The target was an AsnC/Lrp ligand binding domain-containing transcription regulator from Thermococci.

Target sequence: MPLGIYILKTVPGKEKEVQKKLLEEFEFDEAYVVTGQFDIIAKIFVPLTRRGFEELKERIAELEGVKEVKYLEAIV

Starting antibody Fv, with heavy (H:) and light (L:) chains each numbered sequentially: VH: QVQLVQSGAEVKKPGASVKVSCKASGYLSTNYRMHWVRQAPGQGLEWMGETHQFIDSTTYNEKFKGKATMTRDTSTSTAYMELSSLRSEDTAVYYCTIHELGEESSFYWGQGTLVTVSS VL: DIVMTQTPLSLSVTPGQPASISCRSSQSVEFYPAIFLVEWYLQKPGQSPKLLIYKLFNRYSGVPDRFSGSGSGTGFTLKISRVEAEDVGVYYCFQKFNGKGTFGGGTKLEIK

In silico complex, binder last:
């Protein structure tokens, strides 16, 4: 089953709220609040095309508390 | 393999509370959701709510808000579902079920706990 | 709340014949384009429910390939290509949408 990996920057203090939305509203399989340049790393297994994962990125970017989202395609 | 072992059957009077436990044996990843499901005698399955293992979050079926409380003790790998202000219509078998997510999702069901509410 | 209406309420099938069970949601439960968090369960008499199908059409580990799931829009179907005696029990559909789940009312399968 295809894998989507997303890394997010959030508004400071919104990390757990965004994590909760990814897990509950978006049904992500995994979502972790992390240290470093990004605030969240999240993973979802779903049979989407690359365009589908890009559209999902755009929907995630619309969440309150999300400043930036990047979709990482697993190629190897 | 994971097994879910639930606490034993209980007989309660109207107005009392009951707390059903669900203990996981075996190894679980950190990314799973626990659901509670009930089944009244001769009736279908009814979803009560879900708790995420990794985050402190529980989503209740609206019918059970204020009546059910779902908690967990991670040190003992045990989840709890407590019903308050019991009524005869709360007589049911109560199931815990775990959805362990990932590339190869796994689903586990407890054996069920009969709660009988009678005067 | 989303209602899952399951039909038929019961069916009686001659062994070796196909069976079909339908669920209809009261509103769309399409989570991503063409992606539905729809599950099918079998509960045999005196047992806990067992998962058959998840994410609309994926067979769970150990489930025979005579079981298949399909659907689109608000309509979902479980098919059994050749019913066997071990398939007796009550079938439930289940959906999850926006963090909340709903079971269908169940379909009792019997051998004729």
């Amino acid at each position: 089953m295809p894998l989507g990996i997303y890394i997010l920057k959030t508004v400071p203090g919104k990390e757990k709220e965004v994590q909760k939305k990814l897990l509950e509203e978006f049904e992500f399989d995994e979502a972790y609040v992390v240290t470093g340049q990004f605030d969240i790393i999240a993973k979802i297994f779903v049979p989407l095309t690359r365009r589908g994962f890009e559209e999902l990125k755009e929907r995630i970017a619309e969440l309150e508390g999300v400043k930036e989202v990047k979709y990482l395609e697993a190629i190897v | 393999q994971v097994q879910l072992v639930q606490s034993g059957a209980e007989v309660k009077k109207p107005g009392a509370s009951v707390k059903v436990s669900c203990k996981a044996s075996g190894y679980l990843s950190t990314n799973y959701r626990m659901h509670w499901v009930r089944q009244a005698p001769g009736q279908g399955l009814e979803w009560m709510g879900e708790t995420h293992q990794f985050i402190d979050s529980t989503t209740y079926n609206e019918k059970f808000k204020g009546k059910a409380t779902m908690t967990r003790d991670t040190s003992t790998s045990t989840a709890y579902m407590e019903l308050s202000s019991l009524r005869s219509e709360d007589t049911a078998v109560y199931y815990c079920t775990i959805h362990e997510l990932g590339e190869e999702s796994s689903f586990y069901w407890g054996q069920g706990t009969l709660v009988t509410v009678s005067s | 709340d989303i209602v899952m209406t399951q039909t038929p309420l019961s069916l009686s099938v001659t062994p070796g014949q196909p069976a079909s069970i339908s669920c209809r949601s009261s509103q769309s439960v399409e989570f991503y384009p063409a992606i539905f968090l729809v599950e099918w369960y079998l509960q045999k008499p005196g047992q806990s429910p067992k998962l058959l199908i998840y994410k609309l059409f994926n067979r769970y580990s150990g489930v025979p390939d005579r079981f298949s799931g399909s659907g689109s829009g608000t309509g979902f179907t479980l098919k059994i290509s050749r019913v066997e005696a071990e398939d007796v029990g009550v079938y439930y559909c289940f959906q999850k949408f926006n963090g909340k789940g709903t079971f269908g009312g169940g379909t009792k399968l019997e051998i004729k």

All structures and binding outcomes here were predicted by computation, and none was measured in an assay.

The first mutant, H:F54N in CDR-H2, appeared neutral for predicted binding. H:Phe54 had rested against target Tyr32, whereas the asparagine only grazed target Gln19. Elsewhere, L:Lys55 gained a salt bridge to target Asp29, while hydrogen bonds to target Tyr32 and Arg59 were lost. The aromatic contact seemed dispensable, or its loss was offset. The starting design remained the parent, the best design so far.

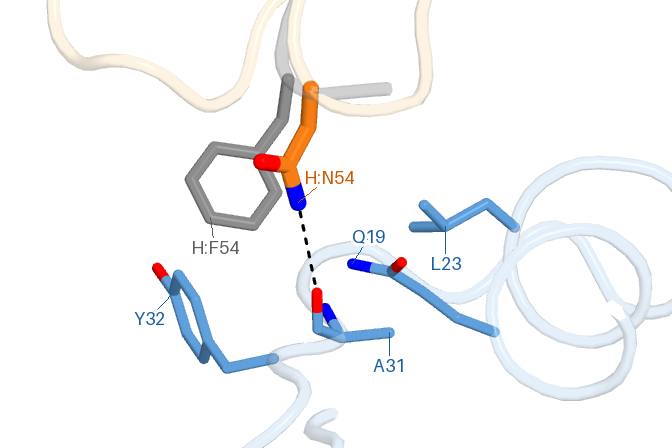
H:F54N with target Gln19, Leu23, Ala31 and Tyr32, showing the old side chain in gray, the new one in orange and target residues in blue. Each close-up shows one of several predicted models, with close polar atoms joined by dashes; the text follows the consensus of the predictions, so the two can differ.

L:E30D in CDR-L1 likely made the antibody a tighter binder than the parent, according to the prediction. The edit kept the charge and shortened the side chain, and neither residue held a steady contact with the target. Elsewhere, H:Ile55 reached target Glu24, and H:Asn31 moved its hydrogen bond from target Tyr32 to the backbone of target Asp29. These scattered changes did not clearly explain the gain. The mutant became the parent.

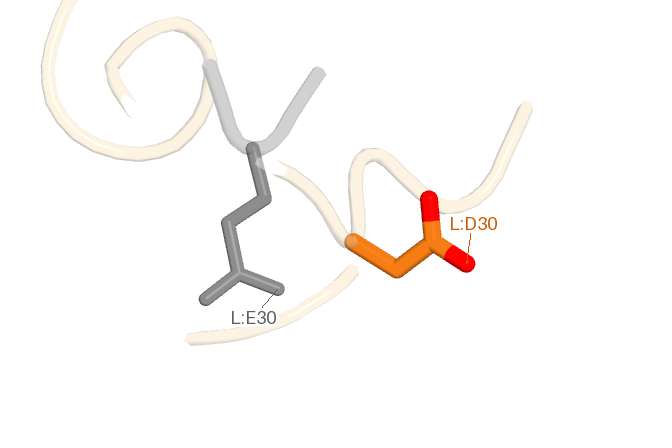
L:E30D, with the old binder laid onto the new pose and no target residue near enough to draw.

Modelling H:I55R in CDR-H2 suggested far poorer binding. H:Ile55 had nestled among Gln19, Lys20, Leu23 and Glu24 on a target helix, and the arginine kept no stable contact there. A compact hydrophobic side chain probably suited the leucine and the aliphatic stems of its neighbours much better than a long, charged one. The edit was dropped.

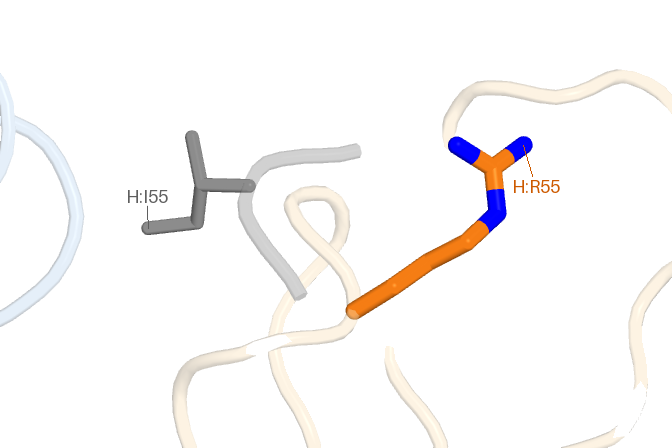
H:I55R, with the old binder superimposed on the new pose and no target residue within drawing range.

With H:S57W included in CDR-H2, the binder was expected to underperform the parent. The serine had hydrogen-bonded to target Glu24, while the tryptophan leaned on target Lys20. H:Thr59 picked up a hydrogen bond to that glutamate, but H:Ile55 lost contact with it. The bulky ring may have disturbed a close polar fit against the helix, and the serine stayed.

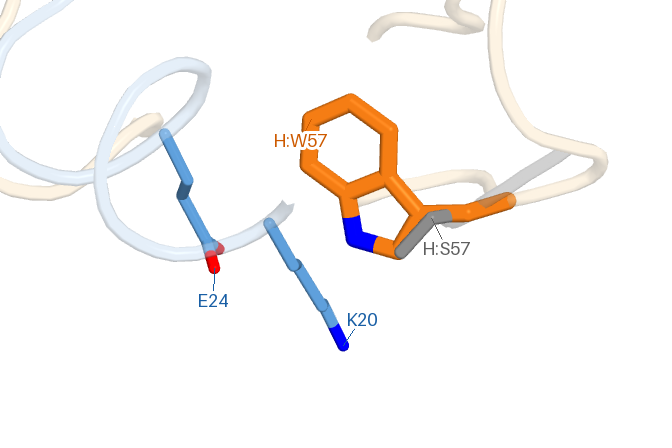
H:S57W beside target Lys20 and Glu24.

What L:G99N in CDR-L3 produced was essentially unaltered predicted binding. The glycine had made a backbone-to-backbone hydrogen bond with target Glu24, and the asparagine lay against the same residue instead. With no other contact changing, this looked like an even trade, and the parent was kept.

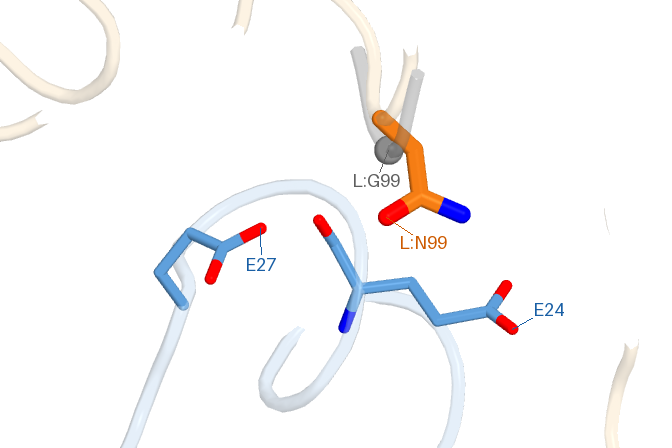
L:G99N beside target Glu24 and Glu27.

In the predictions, L:V29L/L:Y32F in CDR-L1 appeared to boost binding. Neither L:Val29 nor L:Leu29 steadily touched the target. L:Tyr32 had contacted target Leu48, Gly52, Glu55 and Leu56, with a hydrogen bond to the glutamate. L:Phe32 instead sat among target Phe26, Ile44, Val46, Leu48 and Leu56, and its backbone hydrogen-bonded to target Arg59. H:Asn31 also regained its bond to target Tyr32. Removing the hydroxyl plausibly let the ring settle into a more hydrophobic pocket, although neither edit was tested alone and the credit could not be divided. Both were carried forward in the new parent.

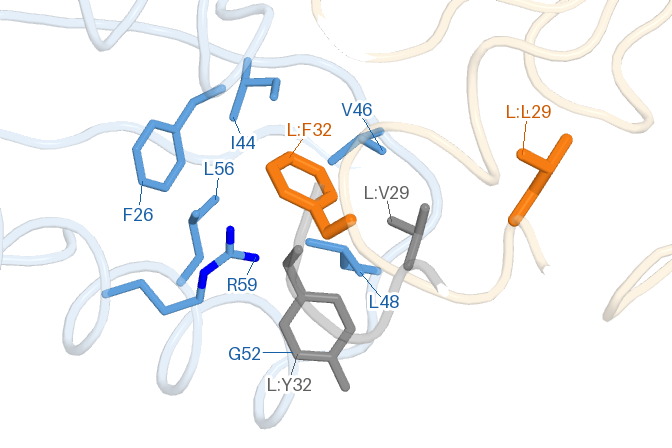
L:V29L/L:Y32F with target Phe26, Ile44, Val46, Leu48, Gly52, Leu56 and Arg59.

H:H52R in CDR-H2 was predicted to make the antibody a looser binder than this parent. The histidine had lain against target Leu23, whereas the arginine lay against target Glu24 without forming a salt bridge. The bond from H:Asn31 to target Tyr32 also disappeared. Covering the leucine was probably worth more than bringing a positive charge near the glutamate, and the edit was discarded.

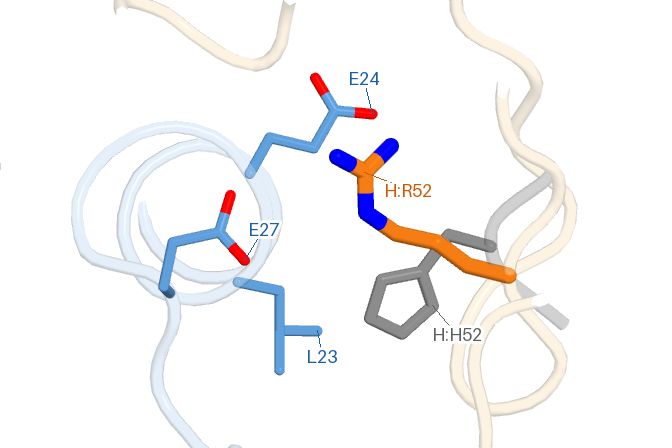
H:H52R with target Leu23, Glu24 and Glu27.

Evaluating L:F36Y in CDR-L1 suggested poorer computed binding. Both rings covered target Val46, Pro47 and Leu48, but in the mutant L:Phe32 lost target Phe26, Ile44 and Val46. The added hydroxyl may have unsettled the loop and drawn the nearby phenylalanine partly out of its pocket. New heavy-chain contacts with target Gln19 and Lys20 evidently did not compensate, so the parent stood.

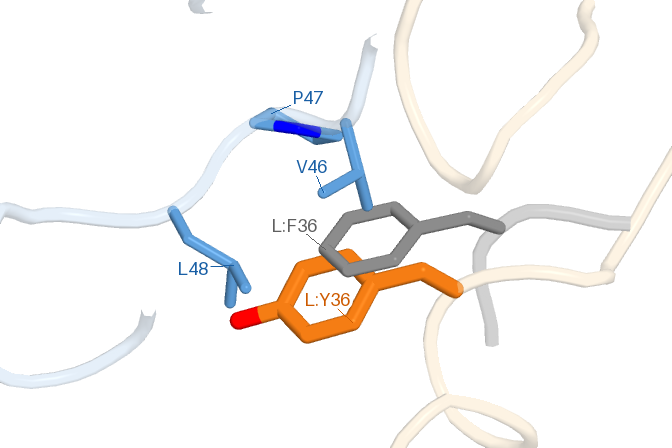
L:F36Y against target Val46, Pro47 and Leu48.

As long as it carried L:F36I, the binder was expected to fall short of the parent. Isoleucine kept the contact with target Val46 but not those with Pro47 and Leu48, and L:Phe32 came away from target Ile44 and Val46. Hydrophobicity alone seemed insufficient, perhaps because a branched side chain could not span the surface as a flat ring did. The edit was not kept.

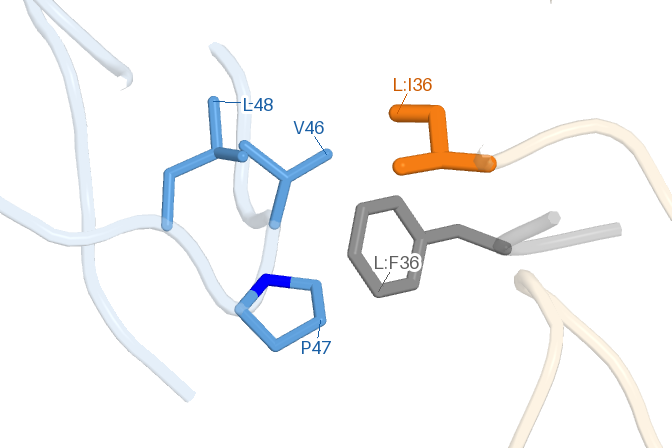
L:F36I against target Val46, Pro47 and Leu48.

What H:E103I in CDR-H3 yielded was predicted binding much like the parent's. Glutamate and isoleucine both rested on target Phe45, and the other contacts held. That contact probably relied on side-chain carbons, with little need for the charge. The parent retained H:Glu103.

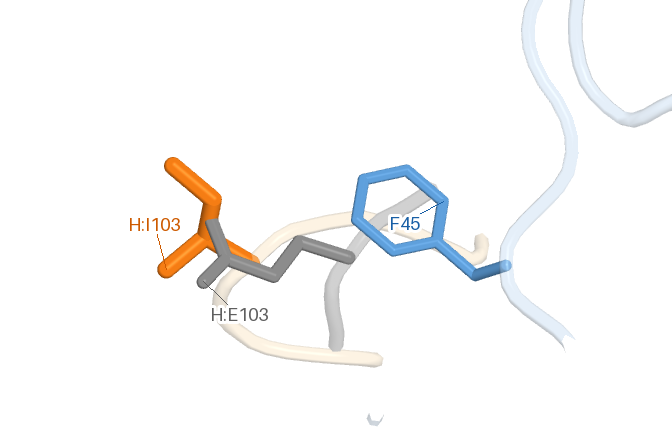
H:E103I next to target Phe45.

By the calculations, H:F54V appeared to be neutral. The valine gave up the phenylalanine's contact with target Tyr32 and touched target Leu23, while L:Lys55 gained a salt bridge to target Asp29. As with asparagine at this position, the new contacts may have balanced the missing ring. The parent did not change.

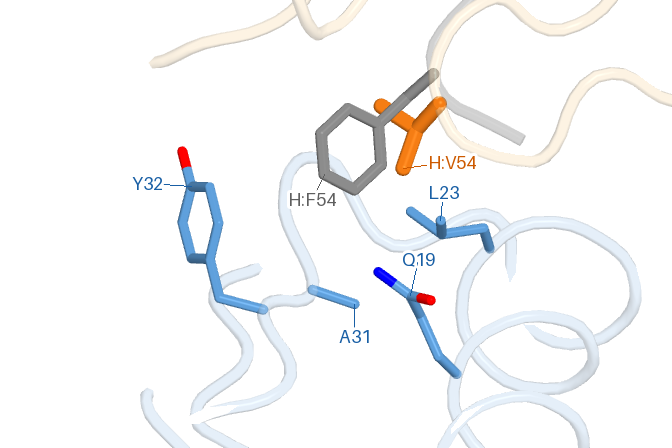
H:F54V with target Gln19, Leu23, Ala31 and Tyr32.

H:H52R/L:F31H likely made a far looser binder than the parent, as modelled. The pose shifted. Where H:His52 had touched target Leu23, the arginine formed a salt bridge with target Asp29, hydrogen-bonded to the backbones of target Glu27 and Phe45, and lay against target Glu27 and Ile44. In CDR-L1, L:Phe31 had lacked a steady contact, and the histidine bonded to target Glu30. Meanwhile, L:Tyr54 and L:Lys55 lost target Met1, and H:Asn31 lost its bond to target Tyr32. The new polar contacts apparently came at the cost of the overall fit. H:H52R had been unfavorable alone, but the share due to L:F31H was not isolated. Neither edit was kept.

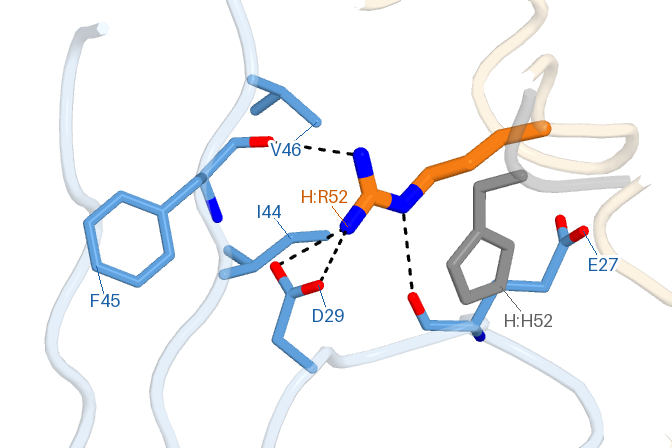
H:H52R with target Glu27, Asp29, Ile44, Phe45 and Val46, the old binder laid onto the new pose.

Modelling H:F54I/L:N58E pointed to poorer binding. The isoleucine exchanged target Tyr32 for Leu23, as valine had. In CDR-L2, both L:Asn58 and L:Glu58 touched target Met1, but the framework residue L:Tyr54 lost its hold on that methionine. H:Asn31 also switched from target Tyr32 to the backbone of target Asp29. The earlier tolerance at H:Phe54 cast suspicion on the new light-chain charge, though no mutant separated the two edits. Both were dropped.

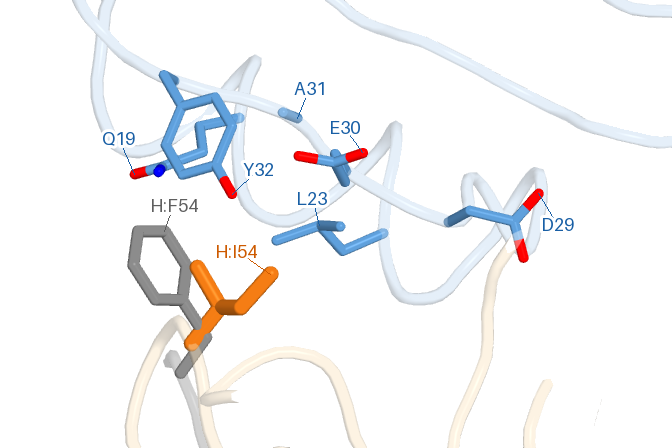
H:F54I with target Gln19, Leu23, Asp29, Glu30, Ala31 and Tyr32.

With H:S57I in place, the binder was expected to underperform the parent by a wide margin. Isoleucine pressed against target Lys20 and Glu24 but could not replace the serine's hydrogen bond to the glutamate. The pose shifted, H:Ile55 lost target Glu24, and L:Pro33 lost target Glu27. Together with the tryptophan mutant, this implied a need for a small hydrogen-bonding side chain, and H:Ser57 was retained.

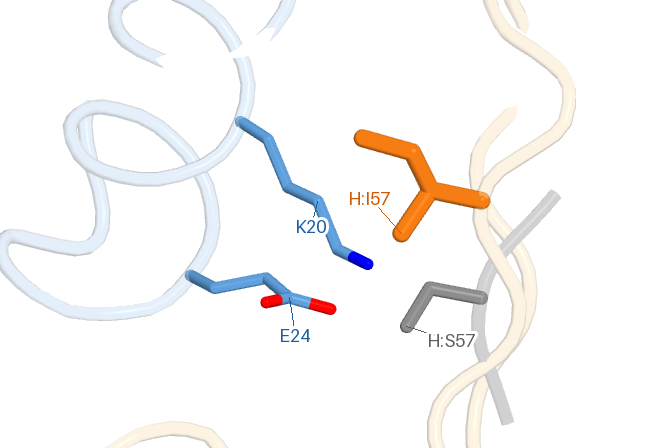
H:S57I beside target Lys20 and Glu24.

What H:F54T gave was practically unchanged computed binding. Like valine, threonine touched target Leu23 in place of Tyr32, and the salt bridge from L:Lys55 to target Asp29 appeared again. The position seemed to accept smaller side chains whether polar or not. The parent stayed as it was.

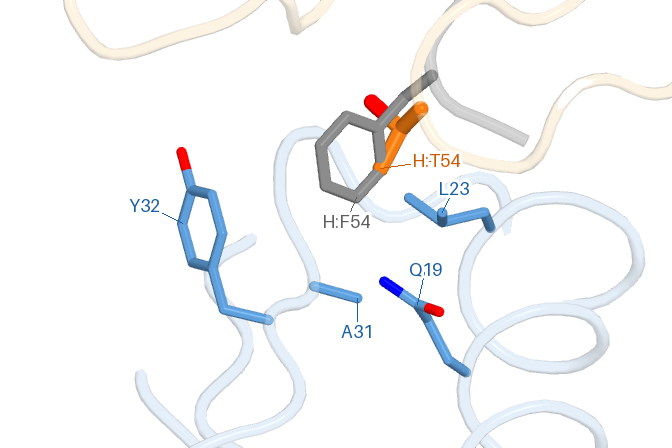
H:F54T with target Gln19, Leu23, Ala31 and Tyr32.

Per the predictions, L:F36G appeared to compromise binding. Glycine kept none of the phenylalanine's contacts with target Val46, Pro47 and Leu48, and L:Phe32 lost target Phe26. Uncovering this hydrophobic stretch was the likely cost, possibly along with a more flexible loop. The edit was set aside.

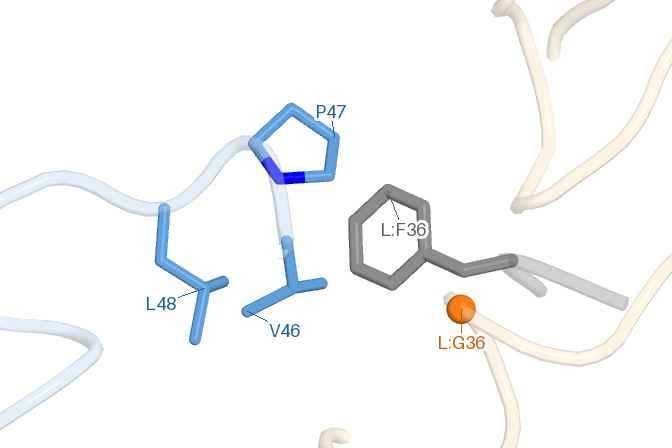
L:F36G with target Val46, Pro47 and Leu48.

L:F36A was predicted to leave the antibody a looser binder than the parent. Alanine also failed to reach target Val46, Pro47 and Leu48, and L:Pro33 lost target Glu27. Here L:Phe32 kept its pocket contacts, which suggested that the ring of L:Phe36 mattered in itself, beyond any support it gave its neighbour. The parent was kept.

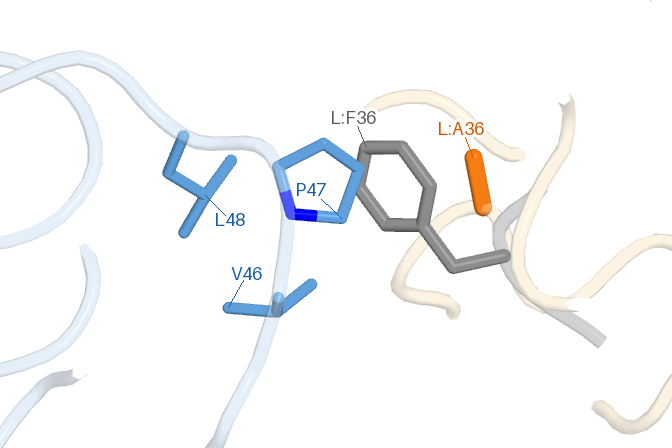
L:F36A with target Val46, Pro47 and Leu48.

The best design overall was the parent carrying L:V29L/L:E30D/L:Y32F, with the heavy chain unchanged. It was predicted to bind far better than the starting design, and its interface was modelled with moderate confidence.

Final sequence: VH: QVQLVQSGAEVKKPGASVKVSCKASGYLSTNYRMHWVRQAPGQGLEWMGETHQFIDSTTYNEKFKGKATMTRDTSTSTAYMELSSLRSEDTAVYYCTIHELGEESSFYWGQGTLVTVSS VL: DIVMTQTPLSLSVTPGQPASISCRSSQSLDFFPAIFLVEWYLQKPGQSPKLLIYKLFNRYSGVPDRFSGSGSGTGFTLKISRVEAEDVGVYYCFQKFNGKGTFGGGTKLEIK

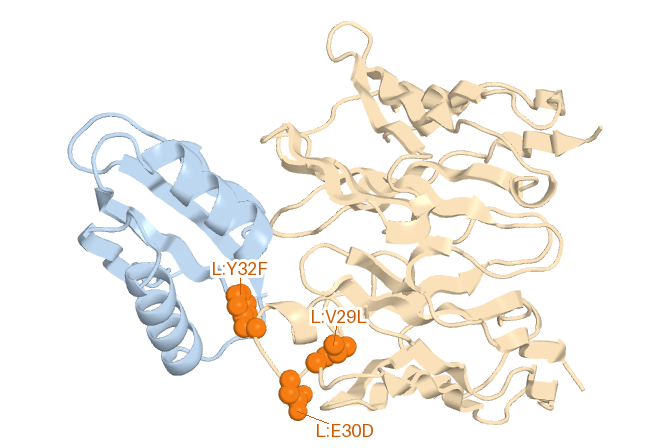
The whole final complex, with the target in pale blue, the binder in pale orange and side chains that differ from the start as orange spheres.

The predictions favored a binder that covered the target's hydrophobic surfaces with CDR-L1 phenylalanines. L:Phe32, which arrived together with L:Leu29, filled the pocket of target Phe26, Ile44, Val46, Leu48 and Leu56. L:Phe36 spanned target Val46, Pro47 and Leu48, and outperformed tyrosine, isoleucine, alanine and glycine. In the same loop, L:Asp30 was preferred to glutamate without steadily touching the target.

Along the target helix, the predictions favored a close fit from CDR-H2: H:His52 on target Leu23, the compact hydrophobic H:Ile55 beside it, and the small, polar H:Ser57 bonded to target Glu24. The best design also kept salt bridges from H:Arg33 and L:Lys96 to target Glu27, which were never tested by an edit, and light-chain contacts around target Met1. H:Phe54, H:Glu103 and L:Gly99 tolerated the single edits tried, without predicted gain. The changes to avoid were arginine in place of H:His52 or H:Ile55, bulky hydrophobic residues in place of H:Ser57, the tested replacements of L:Phe36 and, less certainly, an acidic residue in place of L:Asn58.